User: The target is small ribosomal subunit protein uS8 from Xylella fastidiosa.

Target sequence: MSMTDPIADMLVRIKNAASVGKPNVRFPFSKVKLAIALVLKNEGYIFDAKVIQSDNSKSDIEVVLKYFEGRPVIRILKRVSRSGLRKYCGKAELPEVLGGLGVSIISTSKGIMTDSKARESGVGGEVLCFVA

Starting minibinder sequence: PPLLTDEEFDAIILELRNGLERGAPPADVLRVLLEMARRTERAERLRQLRNAVAFMEYFIREDGEVATEESRRLKEEARAEIERKLAAQ

This is the structural model for those sequences.
């Protein structure tokens, strides 16, 4: 790959760690990644997300994964918008993604939030990913 | 049975989401979605149910090596009920 998608990298690391039953997973920090992780926490898909200072003066995010009866709570985690093919939705076009059985994470002018919060706030934005 | 109010509809959707997060069998979720389809007439809510029923394919496929015949039958039955009502709009 000649191009890197840091959000896709984060999502893949979370999915892979969950699939093998790891208690946590780490990946390089960015403000966007932290905002996405905090939405996942608020919606109950992970236990926690923290910024961790490494010995090399670099920061990571540590996500504490959530399991129910031995199975990961996150079952589906998919990248929607990407470099070269951005996906935007206006306020009226915010879909009930997955019929309400999961959530979309939207980048809006008021911050990164769920599709339902974006609808309540009257804003649209770029659809970053969805989780169920 | 009476038609679902918006409040009832939203509450049921939330319960189904919570159940899926806890590993509810796809067939159980699909039975509820089919009943919701029977008790829903508004096009917007029928389209929401259509999306939910279609999405259940992810859970059927992830539940094992082979999806149960019952789960796929319920999915098709729910889809057909929704499409019949949407076509009558």
């Amino acid at each position: 790959m000649s191009m890197t998608d840091p959000i896709a990298d984060m999502l893949v690391r979370i999915k892979n760690a969950a699939s093998v039953g790891k208690p946590n997973v780490r990946f390089p920090f960015s403000k966007v990644k932290l905002a996405i992780a905090l939405v996942l926490k608020n919606e109950g898909y992970i236990f926690d997300a923290k910024v961790i200072q490494s010995d090399n003066s670099k920061s990571d995010i540590e996500v504490v994964l959530k399991y129910f009866e031995g199975r990961p709570v996150i079952r589906i985690l998919k990248r929607v918008s990407r470099s070269g093919l951005r996906k935007y939705c206006g306020k009226a076009e915010l879909p009930e993604v997955l019929g309400g059985l999961g959530v979309s994470i939207i980048s809006t002018s008021k911050g990164i939030m769920t599709d339902s919060k974006a609808r309540e706030s009257g804003v649209g934005g770029e659809v970053l990913c969805f989780v169920a | 049975p009476p038609l679902l109010t918006d409040e009832e509809f939203d509450a049921i959707i939330l319960e189904l989401r919570n159940g899926l997060e806890r590993g509810a069998p796809p067939a159980d979720v699909l039975r509820v979605l089919l009943e919701m389809a029977r008790r829903t007439e508004r096009a917007e809510r029928l389209r929401q149910l259509r999306n939910a029923v279609a999405f259940m394919e992810y859970f059927i496929r992830e539940d094992g090596e082979v999806a149960t015949e019952e789960s796929r039958r319920l999915k098709e039955e729910a889809r057909a009920e929704i499409e019949r009502k949407l076509a009558a709009q």

Model: All structures here, and every edit's effect on binding, are computed rather than measured.

User: The first round is R17K. What does the binder's Arg17 touch, and can lysine stand in?

Model: Arg17, on helix 1, forms a salt bridge with the target's Glu43 and rests against its Leu101. The lysine variant ranks lower and has no reliable pose. Since the charge is preserved, arginine's reach or its broad hydrogen-bonding tip probably matters.

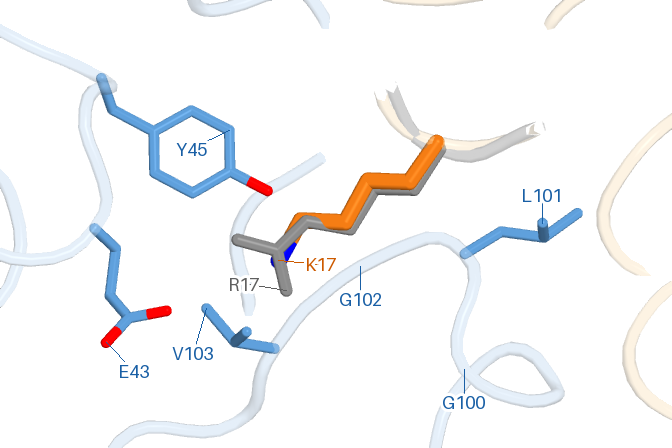
R17K overlaid on the earlier pose, with the old side chain gray, the new one orange and target residues, including Glu43 and Leu101, blue. Here and below, any dashes link polar atoms that lie close in one sampled model; the description keeps to bonds found in a majority of the models.

User: What about M56T?

Model: Met56, on the binder's helix 3, also lies against the target's Leu101. The modelled interaction gets weaker. The new contacts are uncertain, but threonine may be too short and polar to cover that leucine.

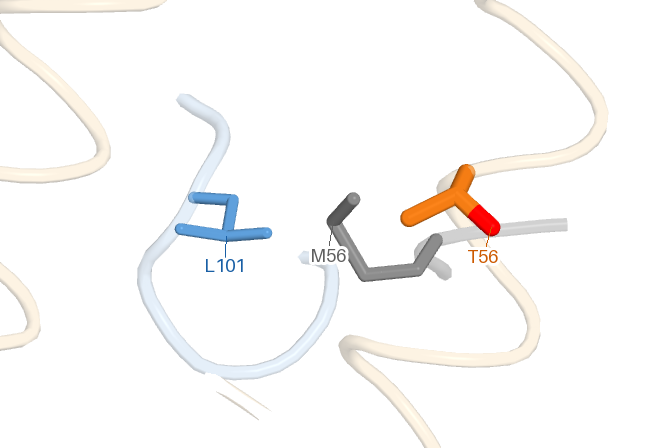
M56T beside the target's Leu101.

User: How does R22L fare?

Model: The binder's Arg22, on helix 1, leans on the target's Phe68. The ranking is essentially unchanged, and the edit is not kept. Leucine still meets Phe68, suggesting that this contact needs no charge, while the binder's Glu21 loses its hydrogen bond to the target's Tyr45.

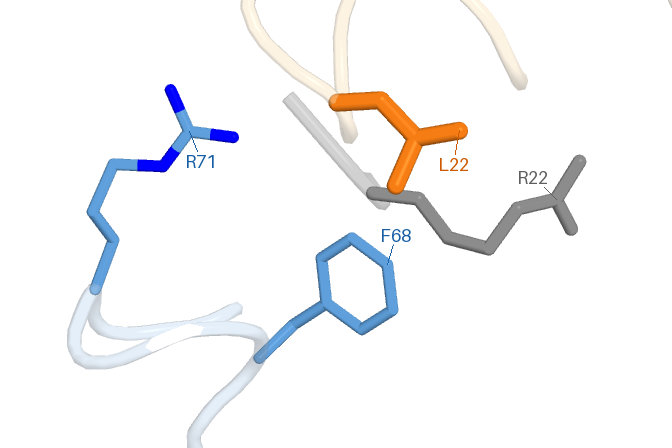
R22L with the target's Phe68 and Arg71.

User: And A52Y?

Model: Ala52, on the binder's helix 3, sits against the target's Gly99 and Leu101. Tyrosine is disfavored by the calculation. No dependable pose emerges, perhaps because a ring cannot fit where the helix comes so close to this target loop.

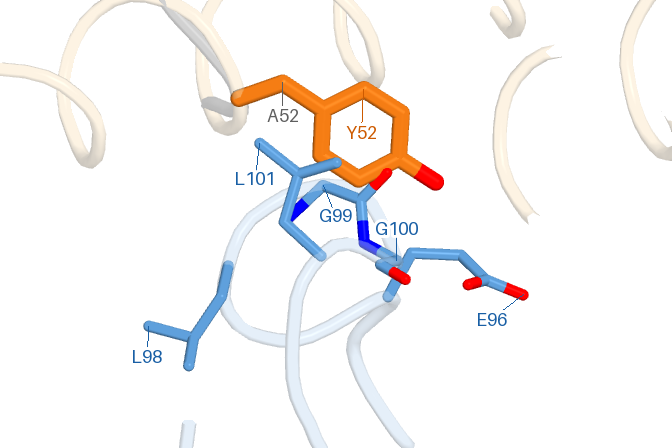
A52Y overlaid on the earlier pose, near the target's Gly99 and Leu101.

User: What does E21D do?

Model: The binder's Glu21, on helix 1, touches the target's Tyr45 and hydrogen-bonds to it. The predicted effect is neutral, so glutamate stays. The shorter aspartate only grazes the target's Tyr45 and Ala132, which suggests that the hydrogen bond contributes little.

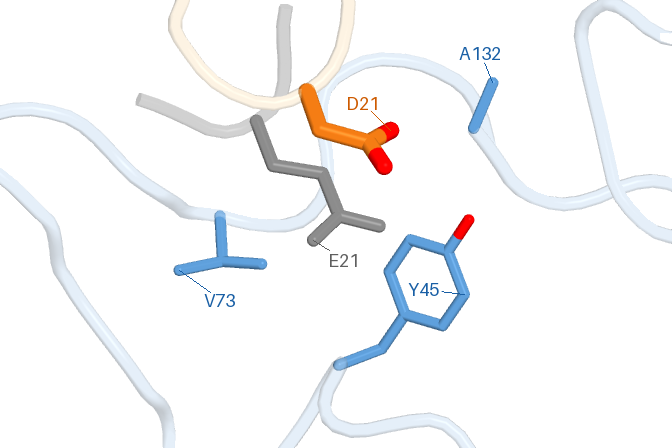
E21D with the target's Tyr45, Val73 and Ala132.

User: What happens with L16I?

Model: Leu16, on the binder's helix 1, just brushes the target's Leu101. The variant underperforms in silico and cannot be placed reliably. So faint a contact does not explain this, although isoleucine's branching near the backbone could disturb the binder's own packing.

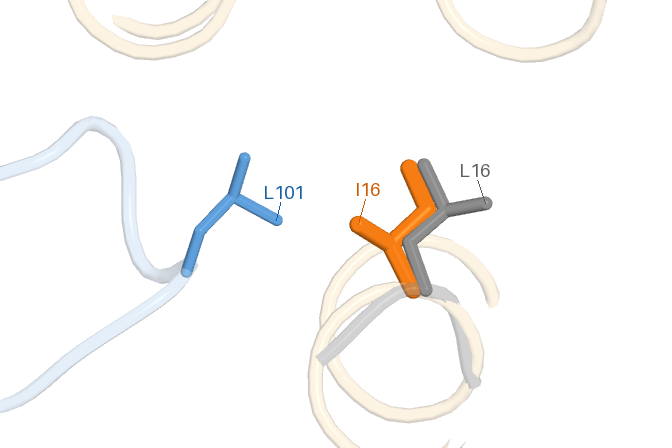
L16I overlaid on the earlier pose, near the target's Leu101.

User: How about I13K, R22M and Y58Q together?

Model: On the binder's helix 1, Ile13 meets the target's Gly100 and Arg22 its Phe68. The binder's Tyr58, on helix 3, lies against the target's Ile76 and Lys78. The combination ranks lower, with no trustworthy pose. Losing nonpolar surface at positions 13 and 58 is a plausible cause, but no single edit can be blamed.

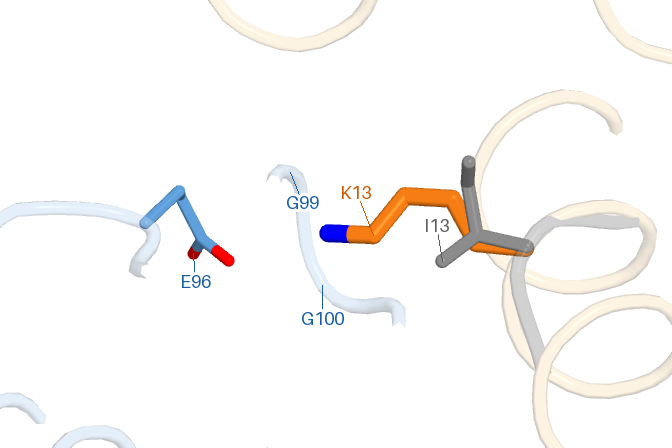
I13K overlaid on the earlier pose, near the target's Glu96, Gly99 and Gly100.

User: What does reversing a charge with D63R do?

Model: Asp63, on the binder's helix 3, has no consistent partner on the target. The predicted effect is negative, and the pose is unresolved. Contacts offer no explanation, though the target's nearby Arg71 and Arg75 might repel another arginine.

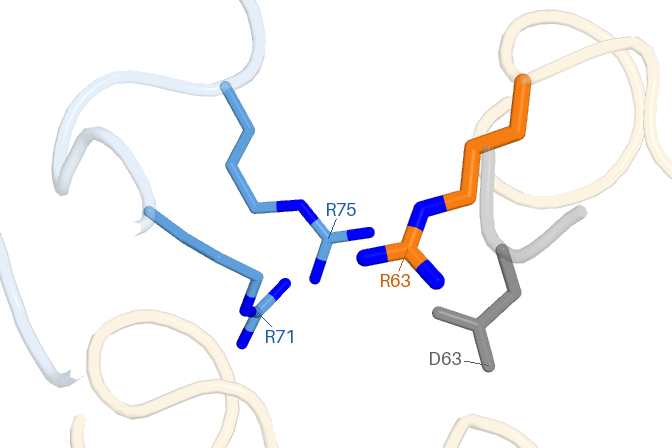
D63R overlaid on the earlier pose, near the target's Arg71 and Arg75.

User: This round combines A52Q, F55M and M56Y. What is the result?

Model: All three original residues, on helix 3, touch the target's Leu101. The binder's Ala52 also meets the target's Gly99, while Phe55 nestles among its Ile76, Leu98 and Ala132. The calculation disfavors the set and gives no clear placement. These edits probably spoil a close hydrophobic fit, though their effects cannot be separated.

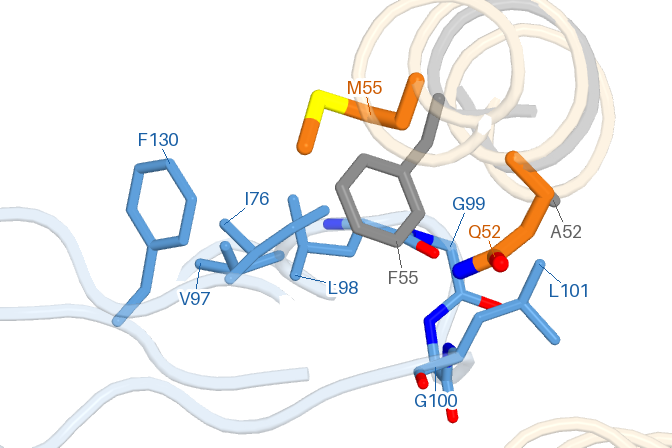
F55M and A52Q overlaid on the earlier pose, near the target's Ile76, Leu98 and Leu101.

User: And F55Y alone?

Model: The binder's Phe55 occupies that nonpolar patch around the target's Ile76 and Leu101. With tyrosine, the modelled interaction gets weaker. Its contacts are uncertain, but the added hydroxyl may be buried without room or a hydrogen-bonding partner.

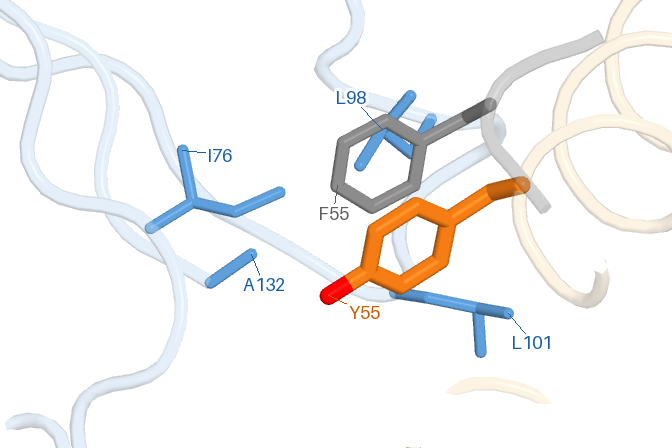
F55Y among the target's Ile76, Leu98, Leu101 and Ala132.

User: What comes of R17P?

Model: This replaces the binder arginine that contacts the target's Glu43 and Leu101. Proline underperforms in silico, leaving no credible pose. It cannot form the salt bridge and probably distorts helix 1 as well.

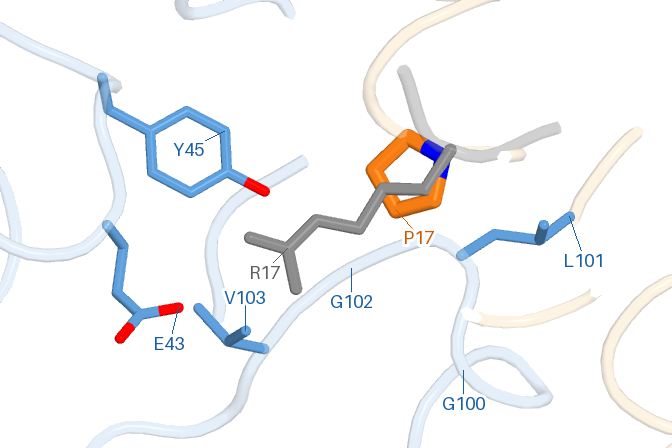
R17P overlaid on the earlier pose, near the target's Glu43 and Leu101.

User: How does A52V compare?

Model: The binder's Ala52 offers only a methyl group to the target's Gly99 and Leu101. Valine ranks lower and yields no firm pose. Together with the tyrosine result, this suggests that even modest extra bulk is hard to fit here.

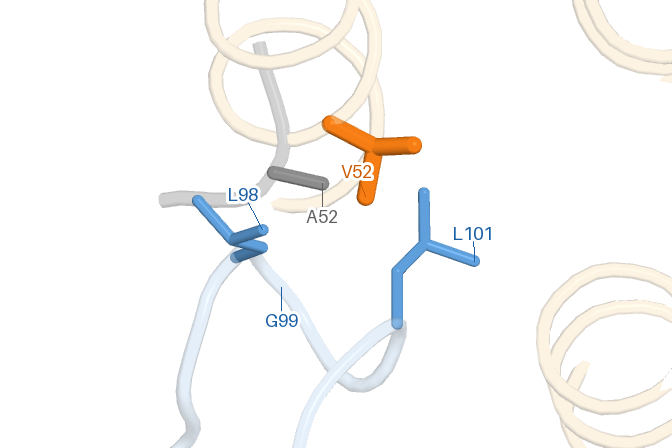
A52V with the target's Leu98, Gly99 and Leu101.

User: What about E21D, F59Y and E62W at once?

Model: The binder's Glu21 bonds to the target's Tyr45. On the binder's helix 3, Phe59 covers the target's Arg75, Ile76 and Ala132, while Glu62 skims that same arginine. The predicted effect is negative, and the new contacts are unresolved. E21D alone is neutral, so one or both aromatic edits are the likelier cause. The starting sequence remains the best design so far.

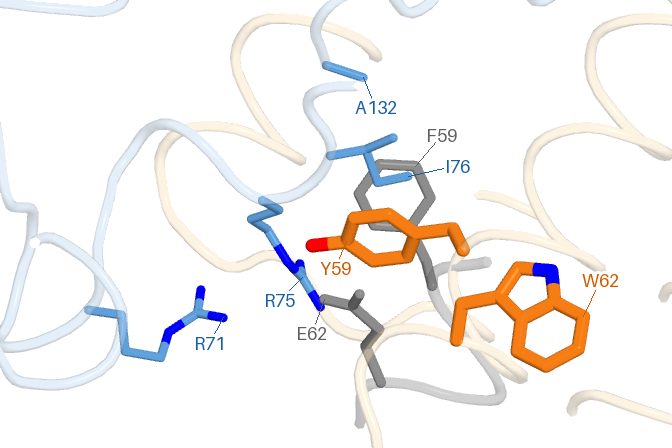
E62W and F59Y overlaid on the earlier pose, near the target's Arg71, Arg75 and Ile76.

User: And P1G, N51E and F59R together?

Model: The binder's Pro1 lies in a loop with no lasting target contact. On helix 3, Asn51 grazes the target's Glu96 and Gly99, and Phe59 covers its Arg75, Ile76 and Ala132. This variant ranks far higher and becomes the best design so far, with all three edits carried forward.

Gly1 still has no steady partner. Glu51 rests on the target's Leu98 and hydrogen-bonds to its Gly99 backbone, while Arg59 lies against the target's Arg75 despite their like charges. The binder's Arg17 gains contact with the target's Gly102 and Val103, including a hydrogen bond to the Gly102 backbone. Meanwhile, the binder's Arg22 and Ala52 leave the target's Phe68 and Gly99, respectively. A closer fit along the target's glycine-rich loop may explain the gain, but no edit is isolated.

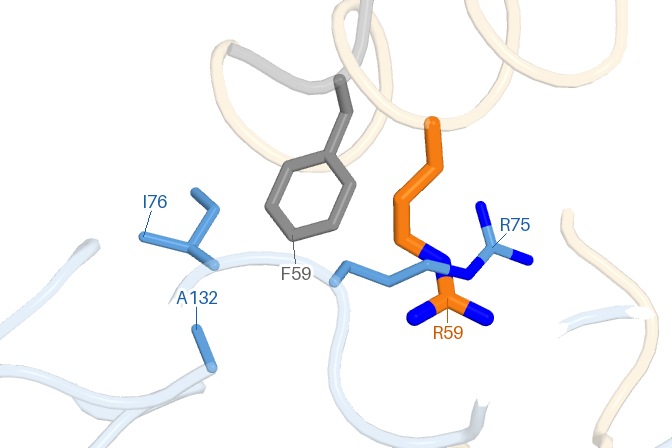
F59R with the target's Arg75, Ile76 and Ala132.

User: What does E21K do on that background?

Model: The binder's Glu21 now rests against the target's Gly44. Lysine is favored by the calculation and joins the best design so far. It hydrogen-bonds to the backbone of the target's Glu43 and touches its Gly44, Tyr45 and Val73, although the binder's Arg17 loses its salt bridge to Glu43. Removing a negative charge near that glutamate may be what helps.

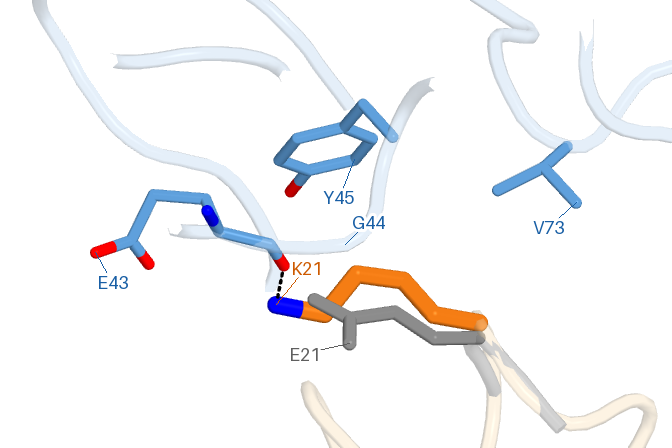
E21K with the target's Glu43, Gly44, Tyr45 and Val73.

User: How does a round of Q48E, E51N and R59F turn out?

Model: Gln48, on the binder's helix 3, hydrogen-bonds to the target's Glu96 and Gly99 backbone. The binder's Glu51 and Arg59 touch the target's Leu98 and Arg75, respectively. The modelled interaction gets weaker, so the set is dropped.

Glu48 scarcely reaches the target's Gly99. Asn51 bonds to the target's Glu96 backbone and meets its Val97, and Phe59 regains its earlier contacts. Elsewhere, contacts shift both ways, with the binder's Arg17 losing the target's Val103. Repulsion between Glu48 and the target's Glu96 is plausible, but the two reversions could also be responsible.

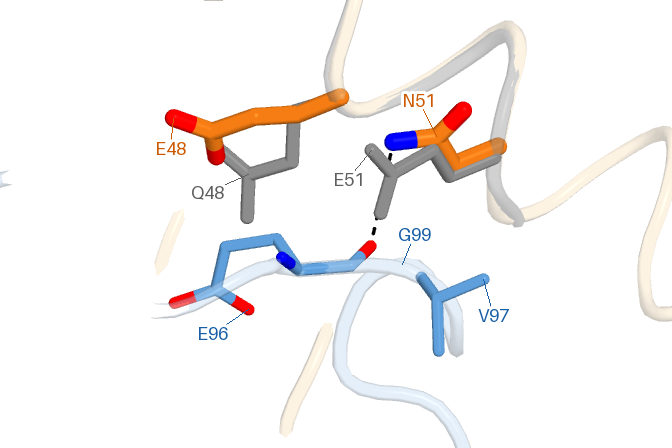
E51N and Q48E near the target's Glu96, Val97 and Gly99, with the old binder overlaid on the new pose.

User: What about R17V?

Model: The binder's Arg17 now hydrogen-bonds to the target backbone at Gly100 and Gly102 and runs along its Leu101, Gly102 and Val103. Valine ranks far lower. It keeps only the Leu101 contact, and a backbone hydrogen bond between the binder's Asp63 and the target's Arg71 also disappears. Losing arginine's bonds to the loop is the likely cost.

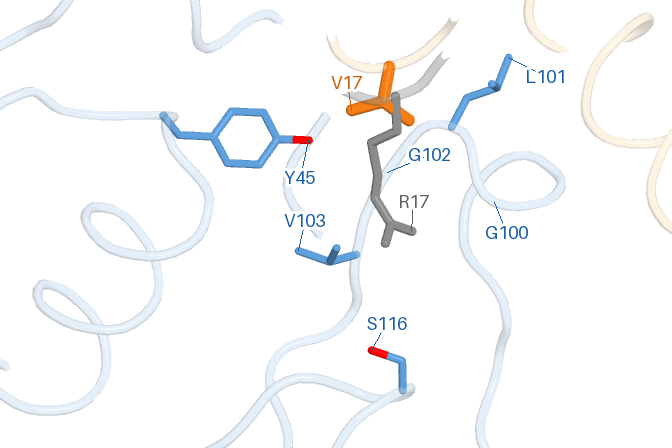
R17V with the target's Gly100, Leu101, Gly102 and Val103.

User: Does K21L change things?

Model: The binder's Lys21 bonds to the target's Glu43 backbone and touches its Gly44, Tyr45 and Val73. The two designs rank about level, and lysine stays. Leucine retains only the Tyr45 contact, and the backbone bond between the binder's Asp63 and the target's Arg71 is again lost. Being rid of the acid at position 21 therefore seems more important than lysine's particular contacts.

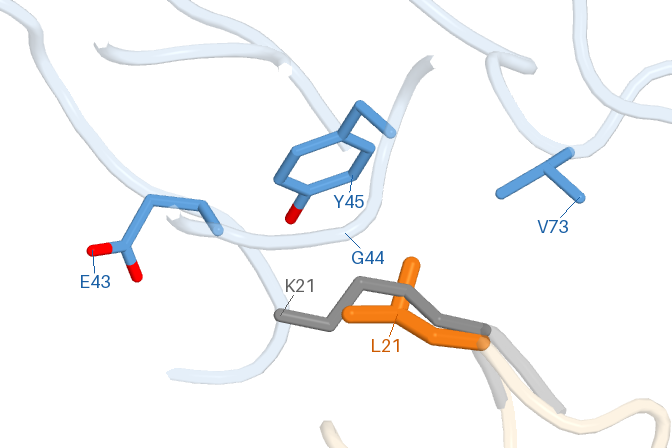
K21L with the target's Glu43, Gly44, Tyr45 and Val73.

User: And R17L?

Model: The binder's Arg17 still spans the target from Gly100 to Val103, bonding to its backbone. Leucine underperforms in silico. It touches only the target's Leu101, again suggesting that nonpolar contact cannot replace arginine's hydrogen bonds.

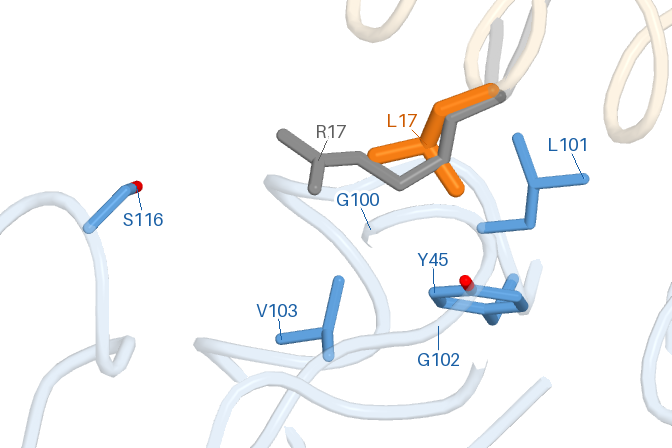
R17L with the target's Gly100, Leu101, Gly102 and Val103.

User: Which design is best overall?

Model: The one carrying P1G, E21K, N51E and F59R. It ranks far higher than the start, and its interface is predicted with confidence.

Final sequence: GPLLTDEEFDAIILELRNGLKRGAPPADVLRVLLEMARRTERAERLRQLREAVAFMEYRIREDGEVATEESRRLKEEARAEIERKLAAQ

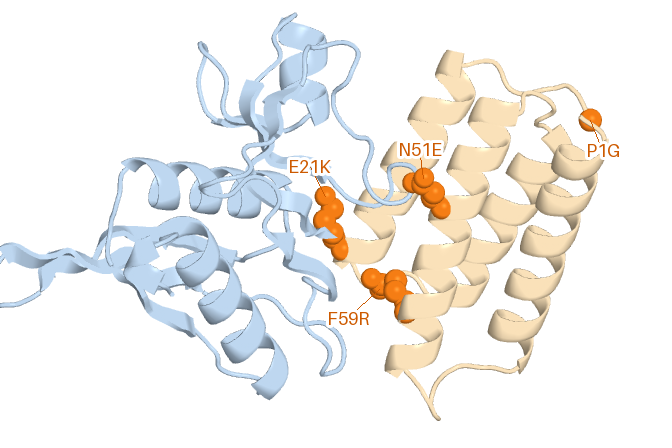
The whole final complex, with the target pale blue, the binder pale orange and side chains that differ from the start as orange spheres.

User: So what does this target want from a binder?

Model: The predictions favor a binder that surrounds the target's Leu101 with nonpolar side chains and hydrogen-bonds to the neighboring backbone. On the binder, that means arginine at 17, a small alanine at 52, phenylalanine at 55 and a long nonpolar methionine at 56, with leucine preferred over isoleucine at 16. The binder's Ile13, Leu20, Gln48 and Tyr58 also line the interface, though none is tested alone.

At binder position 21, lysine or leucine appears preferable to an acid, while position 22 tolerates leucine. The binder's Glu51 and Arg59 are supported only as part of a group of edits. Its acidic Glu62 and Asp63 suit the target's basic patch: in the final model both form salt bridges with the target's Arg75, and Asp63 also pairs with its Arg71.

The predictions argue against replacing the binder's Arg17, even with lysine, and against adding bulk at 52, a hydroxyl at 55, a short polar side chain at 56 or a positive charge at 63.